Side-chain replacements in an antibody Fv directed at PH0637

The target was the UPF0111 protein PH0637 from Pyrococcus horikoshii: MIKMQVWKKLFAKSPFKPLIRHAEVVVQTVETLEKALDSWARGDYENMKEYAKKVDDLEDIADKIKSELRDSITSKLLMPVQRTDILEYLHMQDKIADAAEDTAKWLLIKRNLDSIPNDIKDIILKMGKESIKAAKLVYEAIKQLDNVLESGFAEKEIKKEYKIIKQIEEVESKIDGLDSKLMEIVFTSELDWKDGLYILNIARTLSNISDKAKDTAERIRVLMNK

The starting binder comprised a heavy and a light variable domain: VH: QVQLVQSGAEVKKPGASVKVSCETSGYTFTRYGISWVRQAPGHGLEWMGWISAYNGRTNYAQKLQGRVTMTTDTSTSTAYMELRSLRSDDTAVYYCARTSYLPGDYVRFDYWGQGTLVTVSS VL: DIQMTQSPSSVSASVGDRVTITCRASQGISSYLAWFQHKPGKAPKLLIYKASTLESGVPSRFSGSGSGTDFTLTISSLQPEDFATYYCQQYNTWPYTFGQGTRLEIK

This is the structural model for those sequences.
């Protein structure tokens, strides 16, 4: 409490503002991936390809922001938050964008989706929607951490933070359920093995978005511990 | 109004080919696919294949692979189905039907052509 | 290929009767099932899609239910214009396949 008031008076910048800026780009990356997934499910390869290219460009921007933040963080004994904790958070948050790019790369591999059953496409779209929700909740969580800092770690603001973290965990659990359902369909249907491998790898990259969102949420818990 | 108007009845000898046209109107041709379905006398409906009017991709029933070709002409909003090496059991009424690309709740075969009788006899 | 099996193959009924037709898929198709009405000399007509959604302009006496492998078409009060052959069709997995048909005849 007192450390945070001293921090504000001695330093002009919150350490969380740059993390919020990075999170905005991560959300844009994942939202663009949703457009790629929608085009993919419709069999619209050319629009899917354009959105996948934009996902790659946005991931590059997220990498640049990460590098700028890493370069600009200075080591000081009076910091209320350890430099290594900020960098570990940034690493996990950046992995969300990396996972979204991985998904986009897999979408590009198959031009003709006629052999993919509609129930499989529906599950993939649901996983994508839930993964995007997880990324947006990470953005809300880092914004709320800034509110916790500004309030001097008021219990009311900490409770709001834990509520968001809980929502991220619930979304991750829902994606695990969808992944299990998809696995069962792929292995119990007469789907070609290459199509099965293709679908399961897309699902893995989507699950990784939510897994990294959950990992990022755990890093918020570390950041709240002074 | 959505309409699919097919070419007229044809009589063919075994070994010949037939090309049936399906001229569409009342919607954006390139936003849908066209399926071809046939019905032999005394039999049920048989799906033959599908073509995307967007990009020309096709998917044919395995039974007909190598004998069927489906094409589109976007300038006339017309789909074509050509069946080669005709046999007497290819005698049927051939239908075109509009088919959605999209998964989920979209209607698959919502508008149909009037049908084209193809008779294969020696 | 997914086989679609309809039951019964034919049914005789009177105007006003309730008629039920079933359709079974050889593997799961979720809710990607359509029902068609086919009268001689006319094109097939879409009645129901996504297992239970009524196509625009189709009378409310038609209804569909089911998911997975077992599906039902119901006509709650048969009308003279309903005498036709009815087909189910799965559109989950290529190739899209039809049931063998159920012929609904006047008693």
């Amino acid at each position: 409490m007192i450390k945070m008031q001293v921090w504000k008076k001695l330093f002009a910048k919150s350490p969380f503002k740059p993390l919020i800026r990075h999170a905005e780009v991560v959300v844009q990356t994942v939202e663009t991936l949703e457009k790629a997934l929608d085009s993919w499910a419709r069999g619209d390869y050319e629009n899917m390809k354009e959105y996948a290219k934009k996902v790659d460009d946005l991931e590059d921007i997220a990498d640049k922001i990460k590098s700028e933040l890493r370069d600009s963080i200075t080591s000081k004994l009076l910091m209320p938050v350890q430099r290594t904790d900020i960098l570990e958070y940034l690493h996990m948050q950046d992995k969300i964008a990396d996972a979204a790019e991985d998904t986009a790369k897999w979408l590009l591999i198959k031009r003709n989706l006629d052999s993919i059953p509609n129930d499989i496409k529906d599950i993939i779209l649901k996983m994508g929607k839930e993964s995007i929700k997880a990324a947006k909740l990470v953005y809300e969580a880092i914004k709320q951490l800034d509110n916790v800092l500004e309030s001097g770690f008021a219990e009311k603001e900490i409770k709001k933070e834990y509520k968001i973290i809980k929502q991220i965990e619930e979304v991750e659990s829902k994606i695990d359920g969808l992944d299990s359902k998809l696995m069962e369909i792929v292995f119990t249907s007469e789907l070609d093995w290459k199509d099965g491998l293709y679908i399961l790898n897309i699902a893995r990259t989507l699950s990784n978005i939510s897994d990294k969102a959950k990992d990022t949420a755990e890093r918020i818990r570390v950041l709240m511990n002074k | 109004q959505v309409q699919l108007v097919q070419s007229g009845a044809e009589v063919k000898k075994p070994g010949a080919s037939v090309k049936v046209s399906c001229e569409t109107s009342g919607y954006t041709f390139t936003r849908y696919g066209i399926s071809w379905v046939r019905q032999a006398p005394g039999h049920g409906l048989e799906w033959m294949g599908w073509i995307s009017a967007y990009n020309g991709r096709t998917n044919y029933a395995q039974k007909l692979q190598g004998r069927v070709t489906m094409t589109t002409d976007t300038s006339t909003s017309t789909a074509y189905m050509e069946l080669r090496s005709l046999r007497s059991d290819d005698t049927a009424v051939y239908y075109c039907a509009r088919t959605s690309y999209l998964p989920g709740d979209y209607v698959r075969f919502d508008y149909w052509g009037q049908g084209t009788l193809v008779t294969v006899s020696s | 290929d997914i086989q679609m099996t309809q039951s019964p193959s034919s049914v005789s009924a009177s105007v006003g009767d309730r008629v039920t037709i079933t359709c079974r898929a050889s593997q799961g198709i979720s809710s990607y099932l359509a029902w068609f009405q086919h009268k001689p000399g006319k094109a097939p007509k879409l009645l129901i899609y996504k297992a239970s959604t009524l196509e625009s302009g189709v009378p409310s006496r038609f209804s569909g239910s089911g998911s997975g492998t077992d599906f039902t078409l119901t006509i709650s009060s048969l009308q003279p214009e309903d005498f036709a052959t009815y087909y189910c069709q799965q559109y989950n997995t290529w190739p899209y396949t039809f049931g063998q048909g159920t012929r609904l005849e006047i008693k």

All structures and outcomes were computed, and none was measured. Numbering is sequential along each chain, with binder residues marked heavy or light.

The site spanned helical and loop residues. Light Y32, Y91 and N92 gathered around target N118 and D119, while heavy W50 and light W94 lay against target D114. Heavy L102 met target R42, heavy P103 met target A41 and N118, and heavy Y54 hydrogen-bonded to target D44.

Trial 1. Heavy T99E/R108Y with light W94F was assessed; the binder was predicted to underperform the starting design. Neither heavy position had a steady target contact before or after. Light F94 stayed against target D114 but, lacking the indole NH, lost the hydrogen bond to its backbone. That loss could not be separated from indirect effects of the heavy replacements, and none of the three was kept.

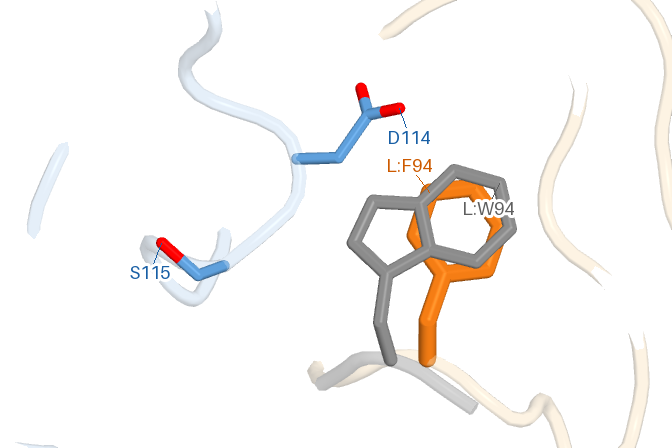
Light W94F beside target D114 and S115, with the old side chain gray, the new one orange and target residues blue. Only one of the repeated predictions is pictured each time, with dashes for its possible hydrogen bonds; the description keeps to bonds found in a majority of the models.

Trial 2. With heavy Y101W and light W94F, predicted binding moved sharply upward, giving a new running best. Heavy Y101 had only grazed target R42, whereas the larger tryptophan rested against it, a common pairing with arginine. Light F94 again gave up the backbone bond. Elsewhere, heavy N55 bonded to the target G43 backbone, light S30 bonded to target D119, and light Q27 met target E190. The gain may have reflected this wider adjustment as much as either ring.

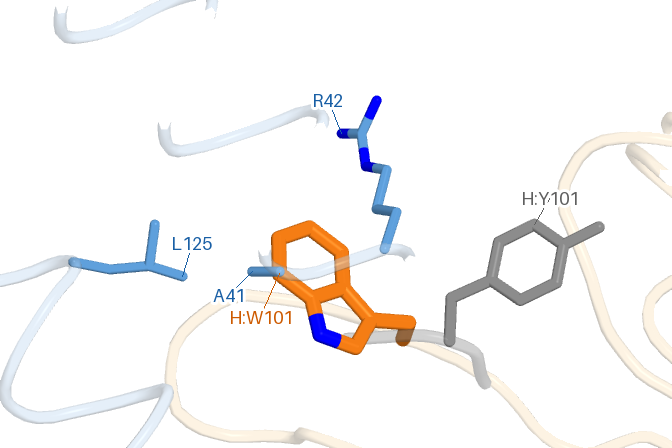
Heavy Y101W near target A41, R42 and L125, with the old binder laid onto the new pose.

Trial 3. The binder bearing heavy T30D/G56K and light T93Y underperformed the running best in the prediction and was dropped. Light Y93 turned a marginal contact with target P117 into packing. Neither heavy position engaged the target, but nearby heavy Y54 and N55 lost their hydrogen bonds and heavy R57 left target N112. Replacing a flexible glycine may have disturbed CDR-H2.

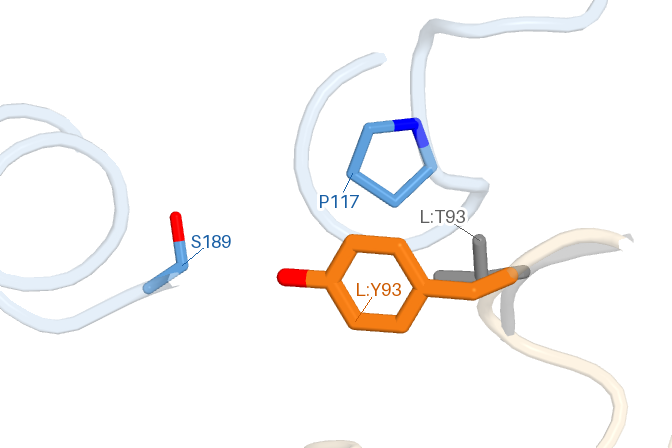
Light T93Y near target P117 and S189.

Trial 4. Heavy W101Y with light G28R was assessed; the binder was predicted to perform like the running best, which was retained. Tyrosine kept the contact with target R42. Where glycine had made no contact, light R28 formed a salt bridge with target D119 and leaned on target I185. These gains may have been offset as heavy Y54 switched its hydrogen bond from target D44 to R42 and light Q27 left target E190.

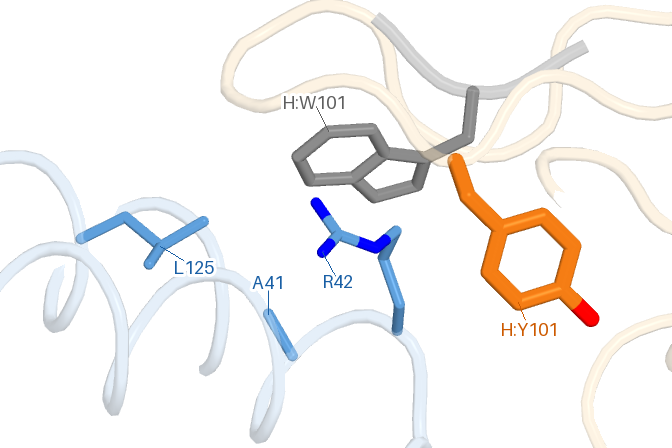
Heavy W101Y near target A41, R42 and L125.

Trial 5. With heavy R31D/Y106W, predicted binding moved sharply downward, and the pair was discarded. Heavy position 31 had no steady contact in either form. Unlike the tyrosine before it, heavy W106 reached target A41, N118, K121, D122 and L125. However, heavy W101 lost its packing against target R42, and light K50 approached the similarly charged target K126. Two tryptophans may have crowded CDR-H3.

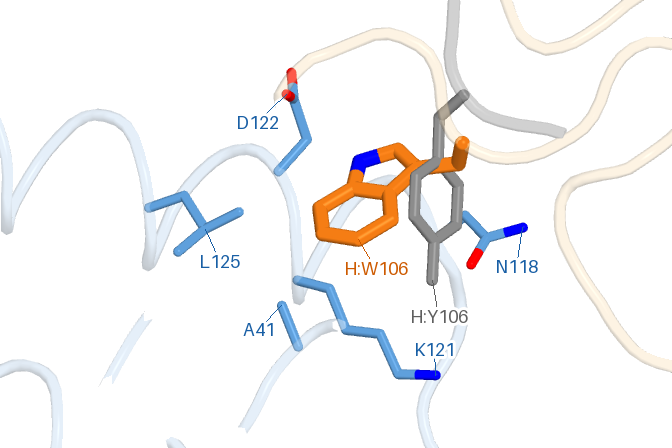
Heavy Y106W among target A41, N118, K121, D122 and L125.

Trial 6. The binder bearing heavy Y106W and light F94Y was predicted to underperform the running best and was not kept. Light Y94 lay against target D114 as phenylalanine had. Heavy W106 gained contacts with target A41, N118, K121 and L125, but heavy W101 again came away from target R42, and heavy N55 lost its backbone partner, target G43. The repetition suggested competition between the two bulky rings.

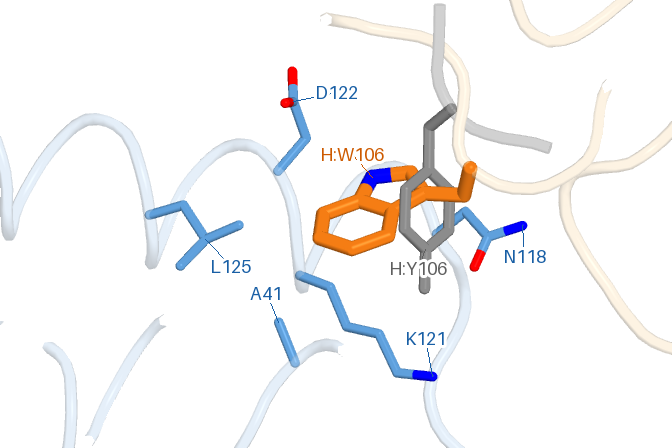
Heavy Y106W beside target A41, N118, K121, D122 and L125.

Trial 7. Heavy R31D/W101Y with light T93Y was assessed; predicted performance was about that of the running best, which stood. Heavy position 31 remained out of contact, heavy Y101 only brushed target R42, and light Y93 settled against target P117. New packing by heavy P103 and light Y32 may have balanced the hydrogen bonds lost by heavy Y54 and N55.

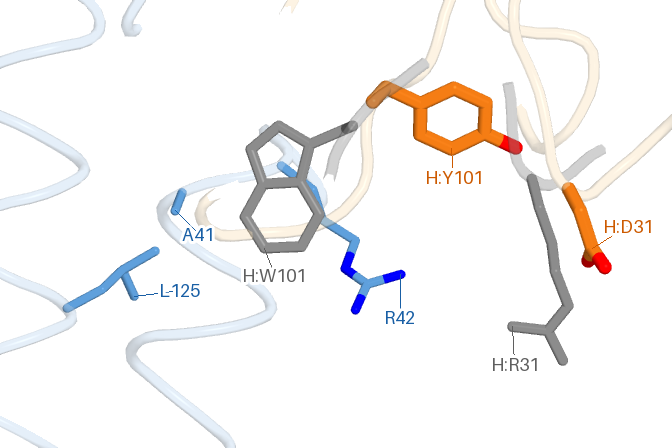
Heavy R31D/W101Y with target A41, R42 and L125.

Trial 8. With heavy W101Y/Y106W and light G28R/T93Y, predicted binding moved upward, and all four replacements were carried forward. Heavy Y101 held target R42 while heavy W106 lay against target A41, N118, D122 and L125. Both heavy W106 and the heavy G104 backbone hydrogen-bonded to target D122. Light Y93 covered target P117, and light R28 merely skimmed target T188. The smaller ring at heavy 101 plausibly left room for tryptophan at heavy 106, although no replacement was tested alone.

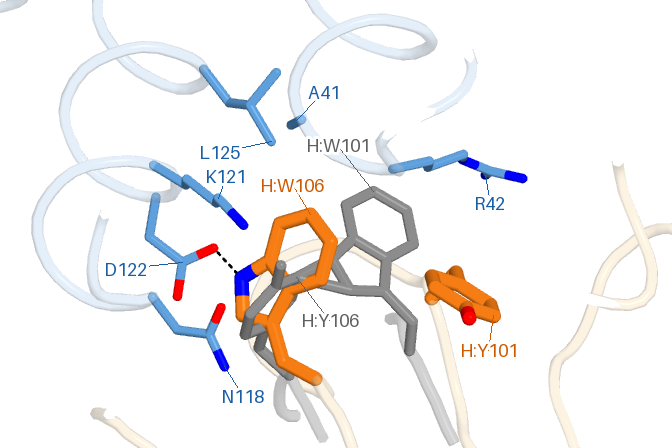
Heavy W101Y/Y106W among target A41, R42, N118, K121, D122 and L125.

Trial 9. The binder bearing light R28G/K50Y/Y93T underperformed the running best in the prediction and was set aside. Light T93 kept only a faint contact with target P117, light G28 made none, and light position 50 remained unengaged. Heavy W106 also lost its packing against target A41 and N118 and its bond to target D122. The replaced light residues may therefore have helped to seat it.

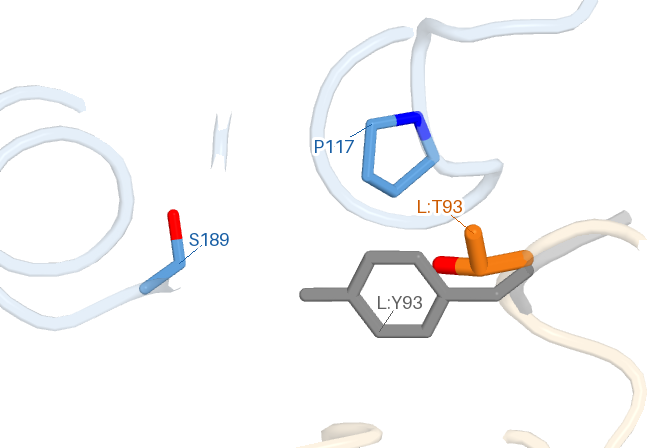
Light Y93T near target P117 and S189.

Trial 10. With heavy R31D and light S31E/F94Y, predicted binding moved slightly upward, and this became the running best. Heavy R31 had come to lie near target R42, so aspartate probably relieved a repulsion, though it made no steady contact itself. Light position 31 stayed clear of the target. Light Y94 firmed up a by then marginal contact with target D114, and heavy Y54 gained a hydrogen bond to target N47. The small gain could not be assigned to one replacement.

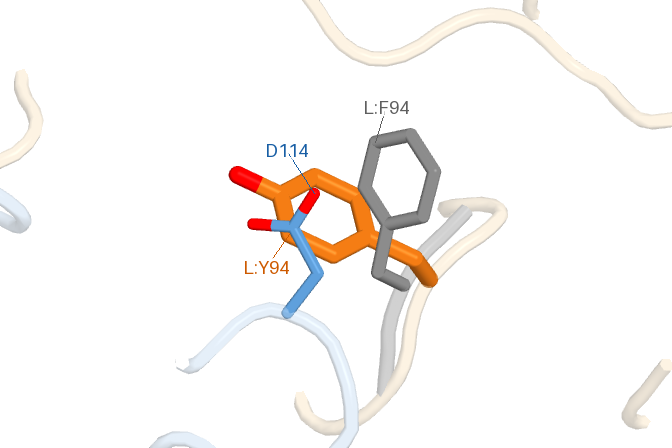
Light F94Y beside target D114.

Trial 11. Heavy Y54K was assessed; the binder was predicted to perform like the running best, and tyrosine was retained. Lysine exchanged hydrogen bonds to target D44 and N47 for a salt bridge with D44, but placed its positive charge near target R42. Light Y96 also lost a bond to target N118. The gains and losses apparently cancelled.

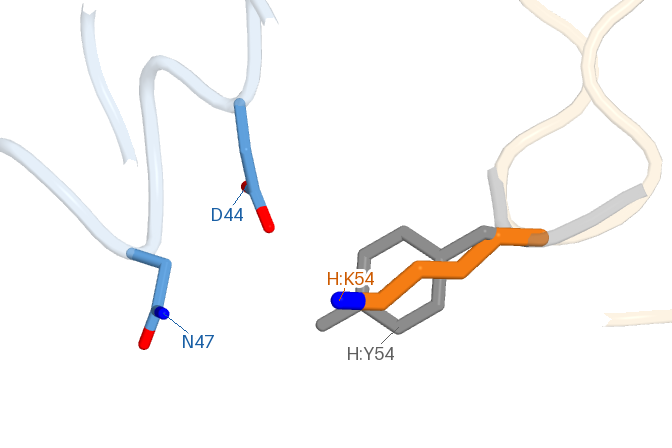
Heavy Y54K beside target D44 and N47.

Trial 12. With light Y93F/Y94R, predicted binding showed no clear shift, and the running best stood. Light F93 still covered target P117, suggesting that this contact needed no hydroxyl. Light R94 traded packing against target D114 for a salt bridge, whose benefit may have been cancelled by the nearby positive charge of target K121.

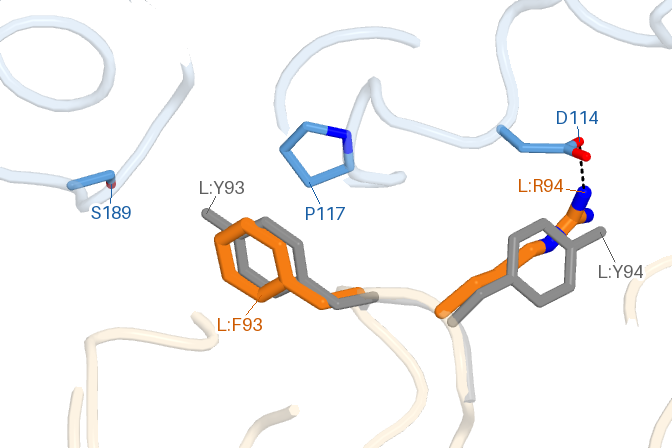
Light Y93F/Y94R near target D114, P117 and S189.

Trial 13. The binder bearing light Q27K/E31D performed like the running best in the prediction and was not adopted. Lysine, like glutamine, only grazed target E190 and formed no salt bridge. Neither acid at light position 31 engaged the target. Heavy Y54 lost its bond to target N47 at no evident cost.

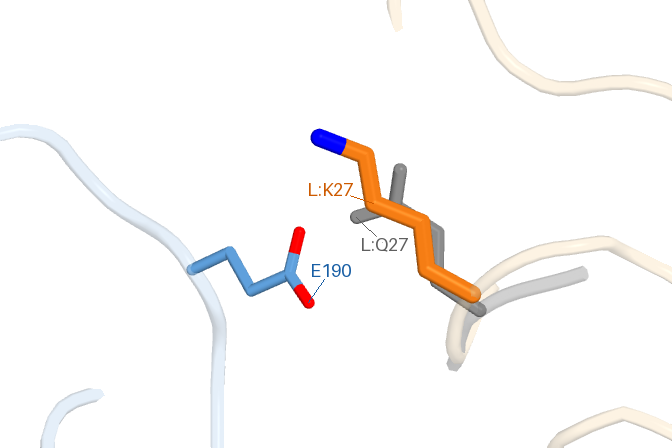
Light Q27K near target E190.

Trial 14. Heavy L102K with light R28Y/E31D was assessed; predicted performance was about level with the running best, which was kept. Heavy K102 replaced leucine's packing against target R42 with a close approach of like charges. Light Y28 brushed target D119 and I185, much as arginine had brushed I185, and light D31 made no steady contact. The contacts did not explain why the apparent repulsion was tolerated.

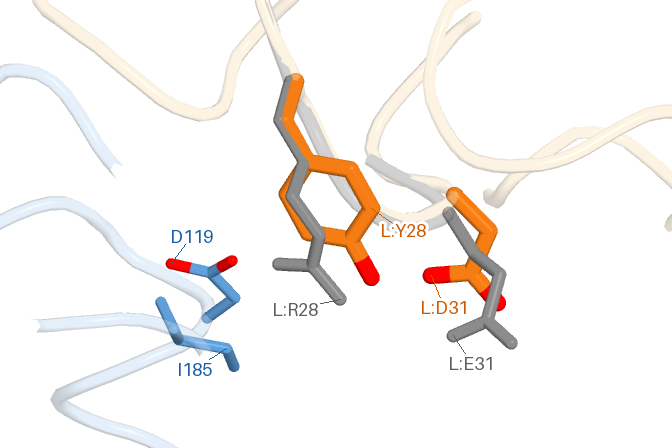
Light R28Y/E31D with target D119 and I185.

The best design overall came from trial 10: VH: QVQLVQSGAEVKKPGASVKVSCETSGYTFTDYGISWVRQAPGHGLEWMGWISAYNGRTNYAQKLQGRVTMTTDTSTSTAYMELRSLRSDDTAVYYCARTSYLPGDWVRFDYWGQGTLVTVSS VL: DIQMTQSPSSVSASVGDRVTITCRASQRISEYLAWFQHKPGKAPKLLIYKASTLESGVPSRFSGSGSGTDFTLTISSLQPEDFATYYCQQYNYYPYTFGQGTRLEIK

It carried heavy R31D/Y106W and light G28R/S31E/T93Y/W94Y. It was predicted to far outperform the starting design, and its interface was modelled with confidence.

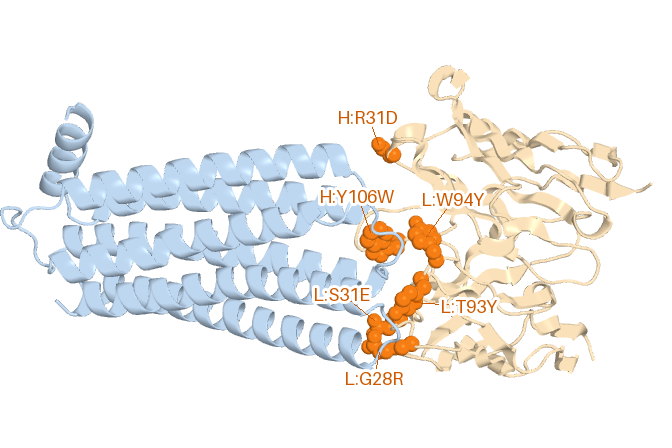
The final complex, with the target pale blue, the binder pale orange and side chains that differ from the start as orange spheres.

The predictions favored aromatic packing and hydrogen bonds centered on target N118, D119 and D122. Light S30, Y32, N92 and Y96 supplied polar side chains there, and light Y91 and heavy G104 supplied backbone bonds. The preferred design added tryptophan at heavy 106, paired with tyrosine at heavy 101 against target R42. An aromatic ring at light 93 suited target P117, while light Y94 and heavy R57 and N59 engaged target D114. Heavy 54 took either tyrosine or lysine as a partner for target D44.

The main combination to avoid was tryptophan at both heavy 101 and 106. Sets containing heavy T99E/R108Y or T30D/G56K also fared worse, although those positions had no steady target contact. New salt bridges brought no net predicted gain, perhaps in part because target D44 and D114 each had a basic neighbor. On this surface, the predictions favored rings that fitted together over added charge pairs.